Client: An arginine in a loop between helices stands out at this site on large ribosomal subunit protein bL17, from the Microgenomates group.

The target sequence is: MPHNVFGKKLNRDTGQRQALLKGLAGALIRSEAIETTEAKAKAAQPLIEKLVTQARRARLNDIRQIEKVILDKELVHKLVHDIAPRFKTRPGGYLRLVKMGNRTGDNTPMVRLEFVK

The starting minibinder is: SLRERVRKYAKKFLETGEIDELLDAMDEFKEAVEDGDEEVIEEFSVDEELFELMKDVRKVMIEKGNPYSEIIFIEFFLETWKELIEAR

This is the structural model for those sequences.
């Protein structure tokens, strides 16, 4: 059985994983499309979709929560004032993964993670 | 009314720098618009003088170095309000 079946203590760098996912979220907000591994894209997807939902609502507490994830203030502004308004009629599903084949050398599945539309 | 509270607390902020009551009232405005509160929507849609006062509040918040979350929030508040004015 995989060692992580019994909990996260065998995968001790939860903080490093969160920092990676936060970095991916920032990169996606900045460029609106990024290439990464399929595993990383799928892991970041819930975080990024939550950020867009919060930015659509844009209550003060929502903006404060976004700032805990996205430290660059210009990206927070872009998310709230530019990106999120694009989705005002969509209840969810702001992202898509476009398969890009496998990376040479280690055969890792790669995707382009991007905002729909 | 929420409109008169926003006016009162905007003036208090401009005089004292105290902003918490204004932020709470702005959050109530956001909630009221989301809920389709016709009284609030109508009150704010016709009060362009208060709209201009709140643009001055934003300027002062920036000059005094209020947290970016508050700056982003008042900008969104003003954008929402502007849409109500334009829709009438």
């Amino acid at each position: 059985m995989p060692h992580n079946v019994f909990g996260k203590k065998l995968n001790r760098d939860t903080g490093q994983r969160q920092a990676l996912l936060k970095g991916l979220a920032g990169a996606l907000i900045r460029s609106e499309a990024i290439e990464t591994t399929e595993a990383k894209a799928k892991a970041a997807q819930p975080l990024i979709e939550k950020l867009v939902t919060q930015a659509r609502r844009a209550r003060l507490n929502d903006i404060r929560q976004i700032e805990k994830v996205i430290l660059d203030k210009e990206l927070v502004h872009k998310l709230v004032h530019d990106i999120a308004p694009r989705f005002k009629t969509r209840p969810g599903g702001y992202l898509r993964l476009v398969k890009m084949g496998n990376r040479t050398g280690d055969n890792t599945p790669m995707v382009r993670l991007e905002f729909v539309k | 009314s929420l409109r008169e509270r926003v006016r009162k607390y905007a003036k208090k902020f401009l005089e004292t720098g105290e902003i918490d009551e204004l932020l709470d009232a702005m959050d109530e405005f956001k909630e009221a618009v989301e809920d389709g509160d016709e009284e609030v929507i109508e009150e704010f849609s016709v009060d362009e003088e208060l709209f201009e006062l709140m643009k001055d509040v934003r300027k002062v918040m920036i000059e005094k170095g209020n947290p970016y979350s508050e700056i982003i929030f008042i900008e969104f508040f003003l954008e929402t309000w502007k849409e109500l004015i334009e829709a009438r």

How do they meet?

Consultant: That arginine is target R59, met by K30, E31 and E34 of binder helix 2 and F73 of helix 5. Helix 5 also covers the target's hydrophobic I63, V76 and V80. All structures here are modelled, and effects on binding are computed from them rather than measured.

Client: What does the binder variant E34P/F73Y do?

Consultant: Predicted affinity falls, so the start remains the running best. E34 has a salt bridge to target R59, and F73 lies against target R59, L60 and I63. The variant cannot be placed reliably; proline may disturb helix 2, or the added hydroxyl may fit poorly.

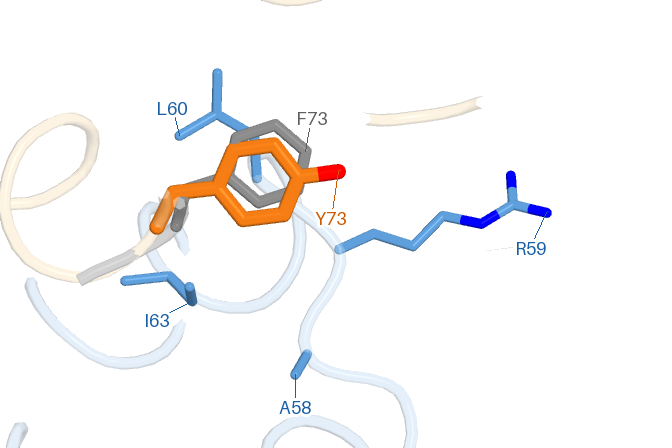
Binder F73Y beside target A58, R59, L60 and I63, with the old side chain gray, the new one orange and target residues blue. Dashes in these pictures mark polar contacts in a single prediction; the discussion ignores those that don't recur across predictions.

Client: And E34D alone?

Consultant: It is predicted to be beneficial and becomes the running best. The shorter acid trades its bridge to target R59 for a glancing contact with target R57, while the backbone of binder I72 gains a hydrogen bond to target H81. The local contacts do not explain the gain.

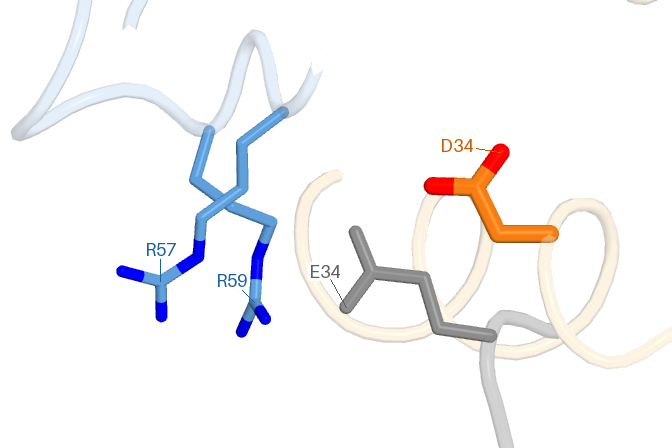
Binder E34D with target R57 and R59.

Client: What about K30R/I72W?

Consultant: Predicted affinity falls sharply, and neither replacement is kept. K30 hydrogen-bonds to the target's R57 backbone, and I72 nestles among target I63, V76 and V80. No dependable complex emerges. Tryptophan may be too bulky there, though the two effects cannot be separated.

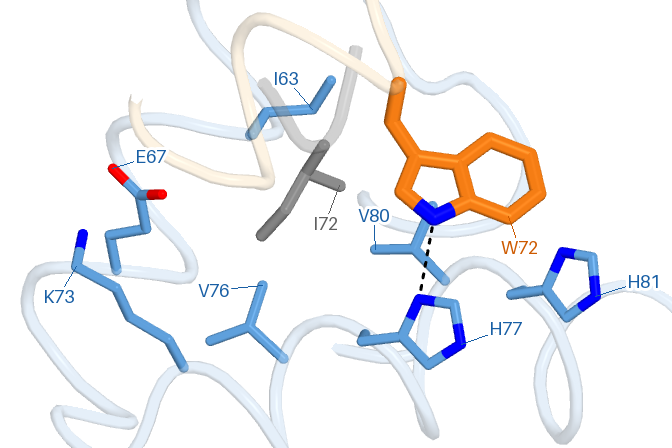
Binder I72W near target I63, V76, V80 and H81.

Client: How does Y68R fare, in helix 5?

Consultant: It is predicted to be deleterious, so tyrosine stays. Arginine keeps tyrosine's contact with target K73, adding a salt bridge to target E67 and a hydrogen bond to the target's L71 backbone. These extra contacts leave the loss unexplained.

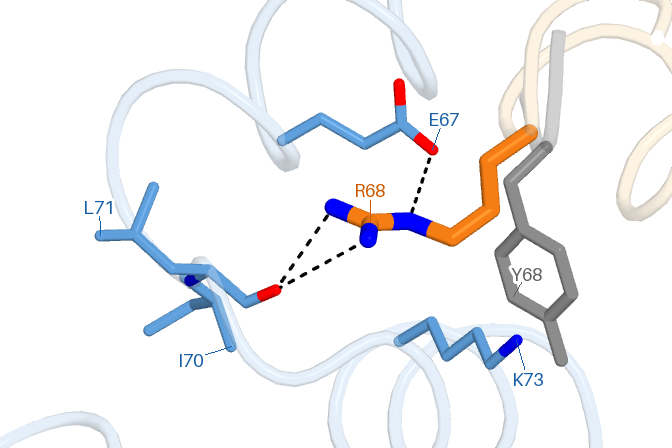
Binder Y68R with target E67, L71 and K73.

Client: What happens with I72K/F73Y?

Consultant: The pair is predicted to be strongly deleterious and is dropped. Both original side chains touch target I63, and the variant has no trustworthy placement. Burying lysine's charge in a hydrophobic patch is a plausible cost, but tyrosine may contribute.

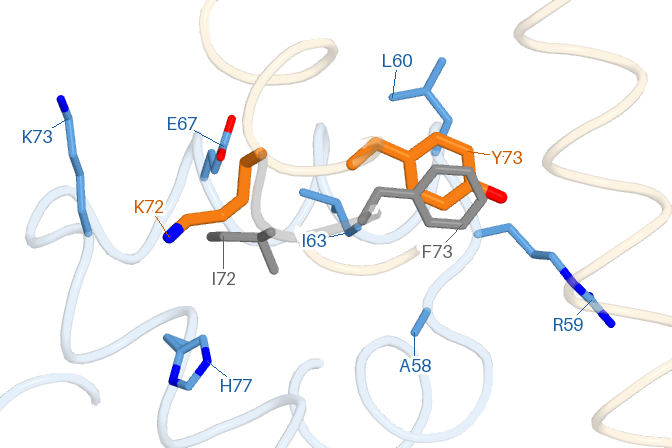
Binder I72K/F73Y near target R59, L60, I63 and E67.

Client: And E75Q?

Consultant: Predicted affinity falls, leaving the running best unchanged. E75 in helix 5 only grazes target H77 and H81, whereas glutamine hydrogen-bonds to H77. However, binder I72 loses its contact with target V80 and its backbone bond to H81, which may outweigh that.

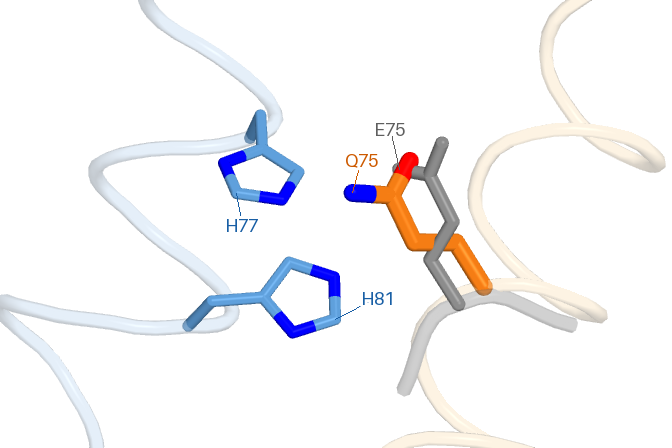
Binder E75Q with target H77 and H81.

Client: What does Y68S do?

Consultant: Predicted affinity rises, making E34D/Y68S the running best. Tyrosine simply rests against target K73; serine keeps that contact and hydrogen-bonds to both target E67 and K73. A small, neutral hydroxyl group seems to suit these oppositely charged neighbours.

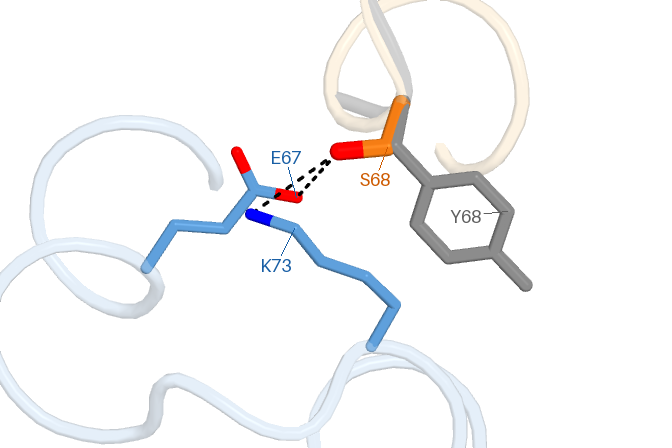
Binder Y68S with target E67 and K73.

Client: How about D27Y/F76N?

Consultant: A large fall in predicted affinity rules it out. In the running best, D27 of helix 2 forms a salt bridge with target R59 and bonds to the target's L60 backbone; tyrosine merely touches R59. F76 of helix 5 contacts target A58, V80 and H81; asparagine loses A58 but hydrogen-bonds to H81. Binder K30 also loses its contacts, so the cause is unresolved.

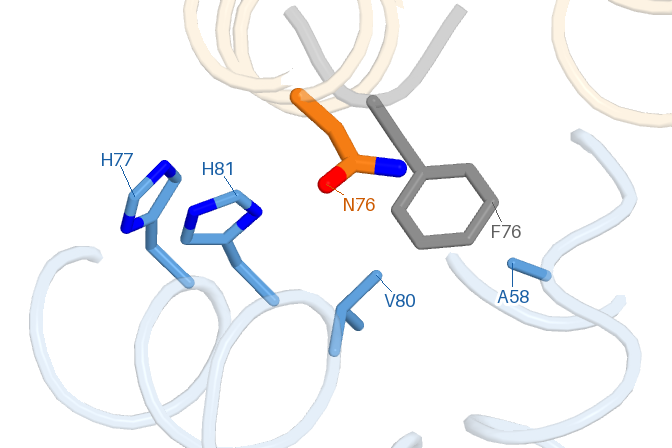
Binder F76N with target A58, V80 and H81.

Client: And E70Y?

Consultant: That replacement is predicted to be strongly deleterious, so glutamate stays. Its salt bridge from helix 5 to target R64 becomes a hydrogen bond, plus a contact with target L60. The charge pairing apparently matters more than the added packing.

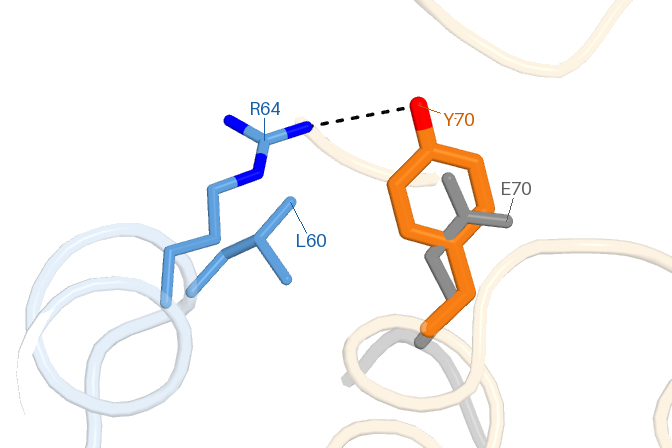
Binder E70Y with target L60 and R64.

Client: What follows from S68Y/I72S?

Consultant: Predicted affinity falls steeply, and the running best stands. Restoring tyrosine removes the hydrogen bonds to target E67 and K73. S72 bonds to E67 but gives up target I63, V76 and V80. Position 68 alone makes a more moderate difference, so the lost hydrophobic contacts probably add to the damage.

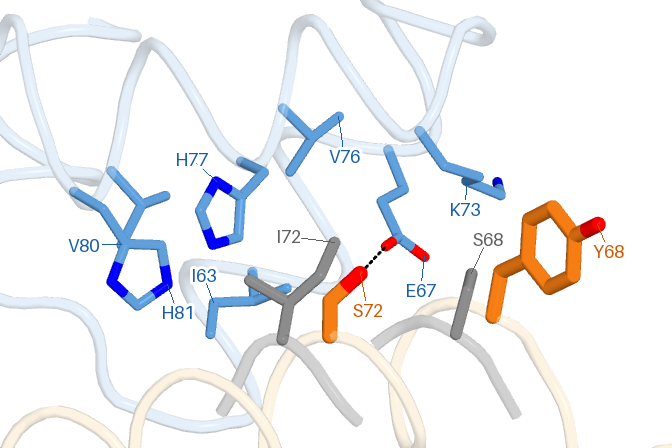
Binder S68Y/I72S near target I63, E67, K73, V76 and V80.

Client: And S68D?

Consultant: It is predicted to be deleterious, and serine is retained. Aspartate still touches target K73 but loses serine's hydrogen bonds, perhaps because it lacks a donor and is repelled by target E67.

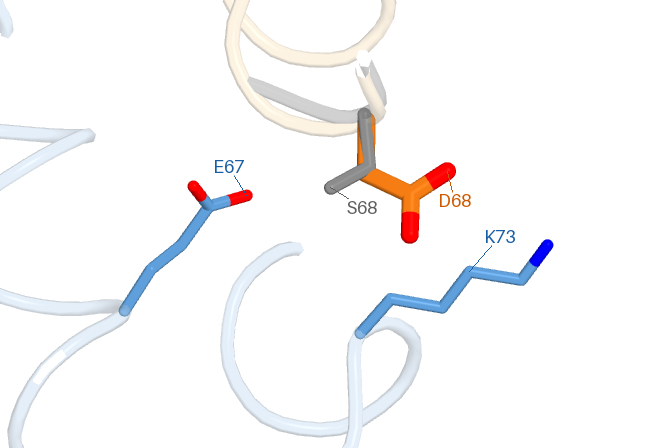
Binder S68D with target E67 and K73.

Client: What about the charge reversal K30E?

Consultant: It is predicted to be neutral and is not carried forward. The bond to the target's R57 backbone gives way to one from the binder's backbone to target R59. Binder D34 gains a salt bridge to R59, while binder F76 loses target V80 and H81. These shifts may cancel.

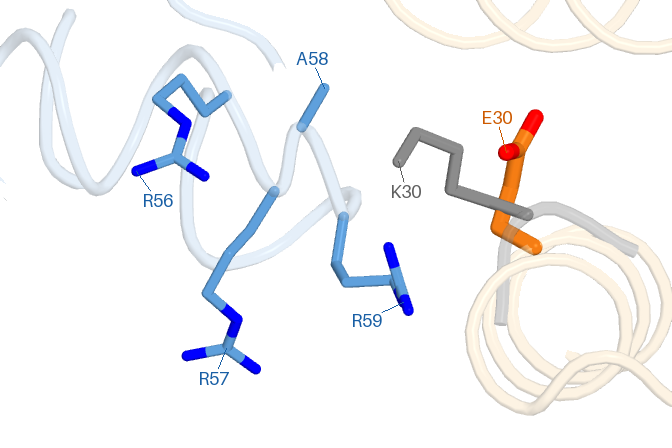
Binder K30E with target R57, A58 and R59.

Client: How does D27L fare?

Consultant: Predicted affinity falls a long way, so aspartate stays. The modelled arrangement is too uncertain to read, but leucine's side chain can neither pair with target R59 nor hydrogen-bond to the target's L60 backbone, a likely cost.

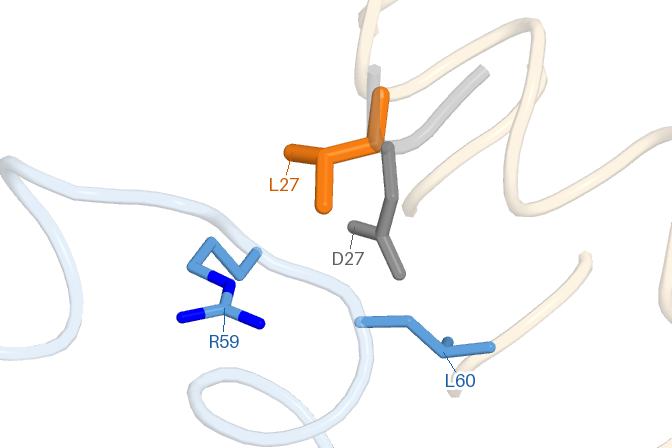
Binder D27L with target R59 and L60.

Client: And D27N?

Consultant: Predicted affinity is about unchanged, and the running best holds. Asparagine loses target R59 but keeps the bond to the target's L60 backbone, while binder D34 takes up a bridge to R59. Set beside leucine, this suggests that hydrogen bonding matters more here than charge.

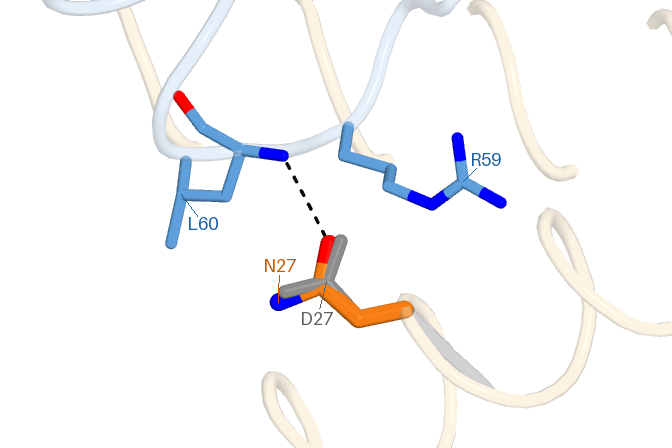
Binder D27N with target R59 and L60.

Client: What does F76A/E79R do?

Consultant: The pair is predicted to be beneficial and joins the running best. Alanine gives up the ring's contacts with target V80 and H81 and only brushes target A58. Further along helix 5, R79 hydrogen-bonds to H81 as glutamate does, and also reaches the V80 backbone. Alanine may make room for arginine, but neither can be credited alone.

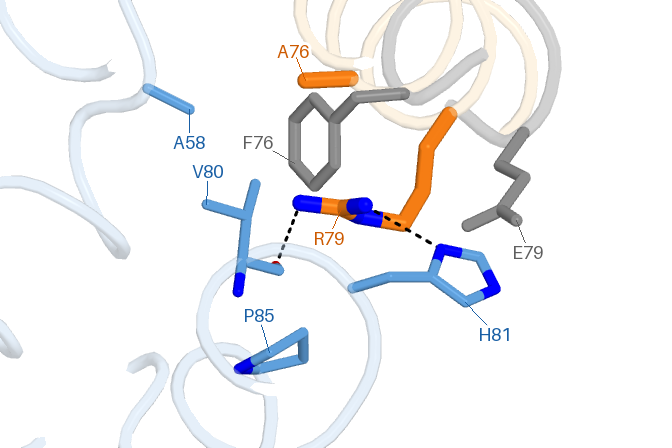
Binder F76A/E79R with target A58, V80, H81 and P85.

Client: How about D27Q/I72V?

Consultant: Predicted affinity falls, and both are set aside. Glutamine stays against target R59 but loses the bond to the target's L60 backbone. Valine retains target I63 and V80 and gains H81, but loses V76 and H77. Either change in length could be responsible.

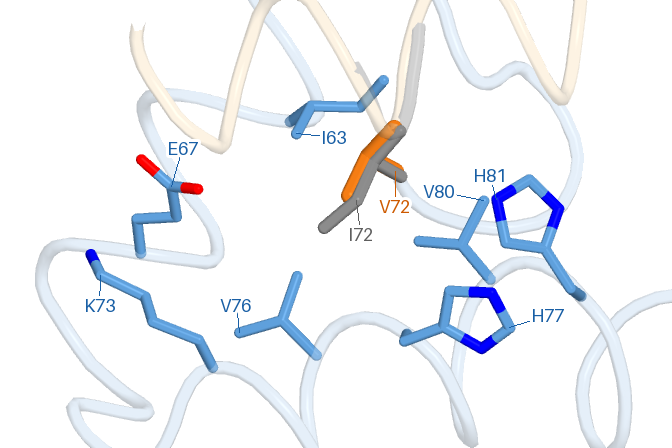
Binder I72V near target I63, V76, H77, V80 and H81.

Client: And D34Q/F73Y?

Consultant: This variant is predicted to be deleterious and is not kept. Glutamine exchanges the running best's salt bridge to target R59 for a bond to the target's R57 backbone. Tyrosine keeps phenylalanine's contacts and adds target A58. Binder D27 and K30 lose their bonds to the target backbone, a possible cost of either replacement.

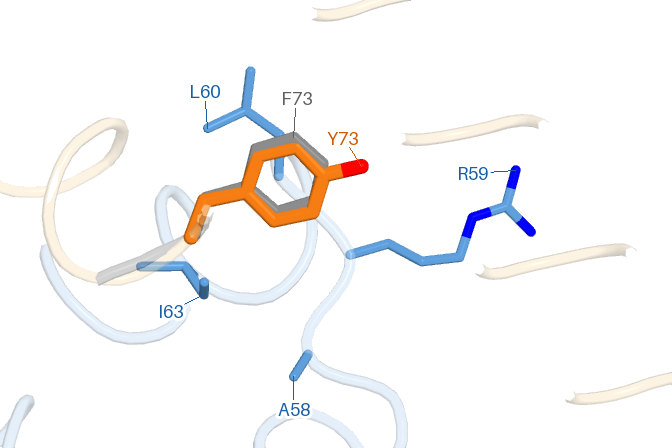
Binder F73Y with target A58, R59, L60 and I63.

Client: Which variant ranks best overall?

Consultant: E34D/Y68S/F76A/E79R, with a confidently modelled interface and predicted affinity far above the start.

Its sequence is: SLRERVRKYAKKFLETGEIDELLDAMDEFKEAVDDGDEEVIEEFSVDEELFELMKDVRKVMIEKGNPSSEIIFIEAFLRTWKELIEAR

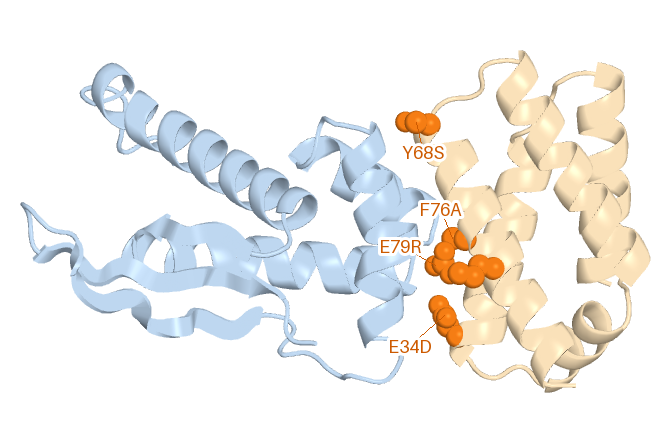
The final complex, with the target pale blue, the binder pale orange and side chains that differ from the start as orange spheres.

Client: What does this target want from a binder?

Consultant: The predictions favor a hydrophobic centre, with binder I72 against target I63, V76 and V80, and binder F73 against target R59, L60 and I63. Around it they favor an acid at binder position 70 for target R64, serine at 68 for target E67, a short hydrogen-bond acceptor at 27 for the target's L60 backbone, and aspartate at 34 near target R59. Alanine at 76 and arginine at 79 are favored as a pair, while position 30 tolerates either charge.

They disfavor tyrosine at 70, leucine at 27, and tyrosine, arginine or aspartate at 68. Replacing I72 or F73, or putting proline at 34, also looks costly, though that evidence comes only from paired replacements.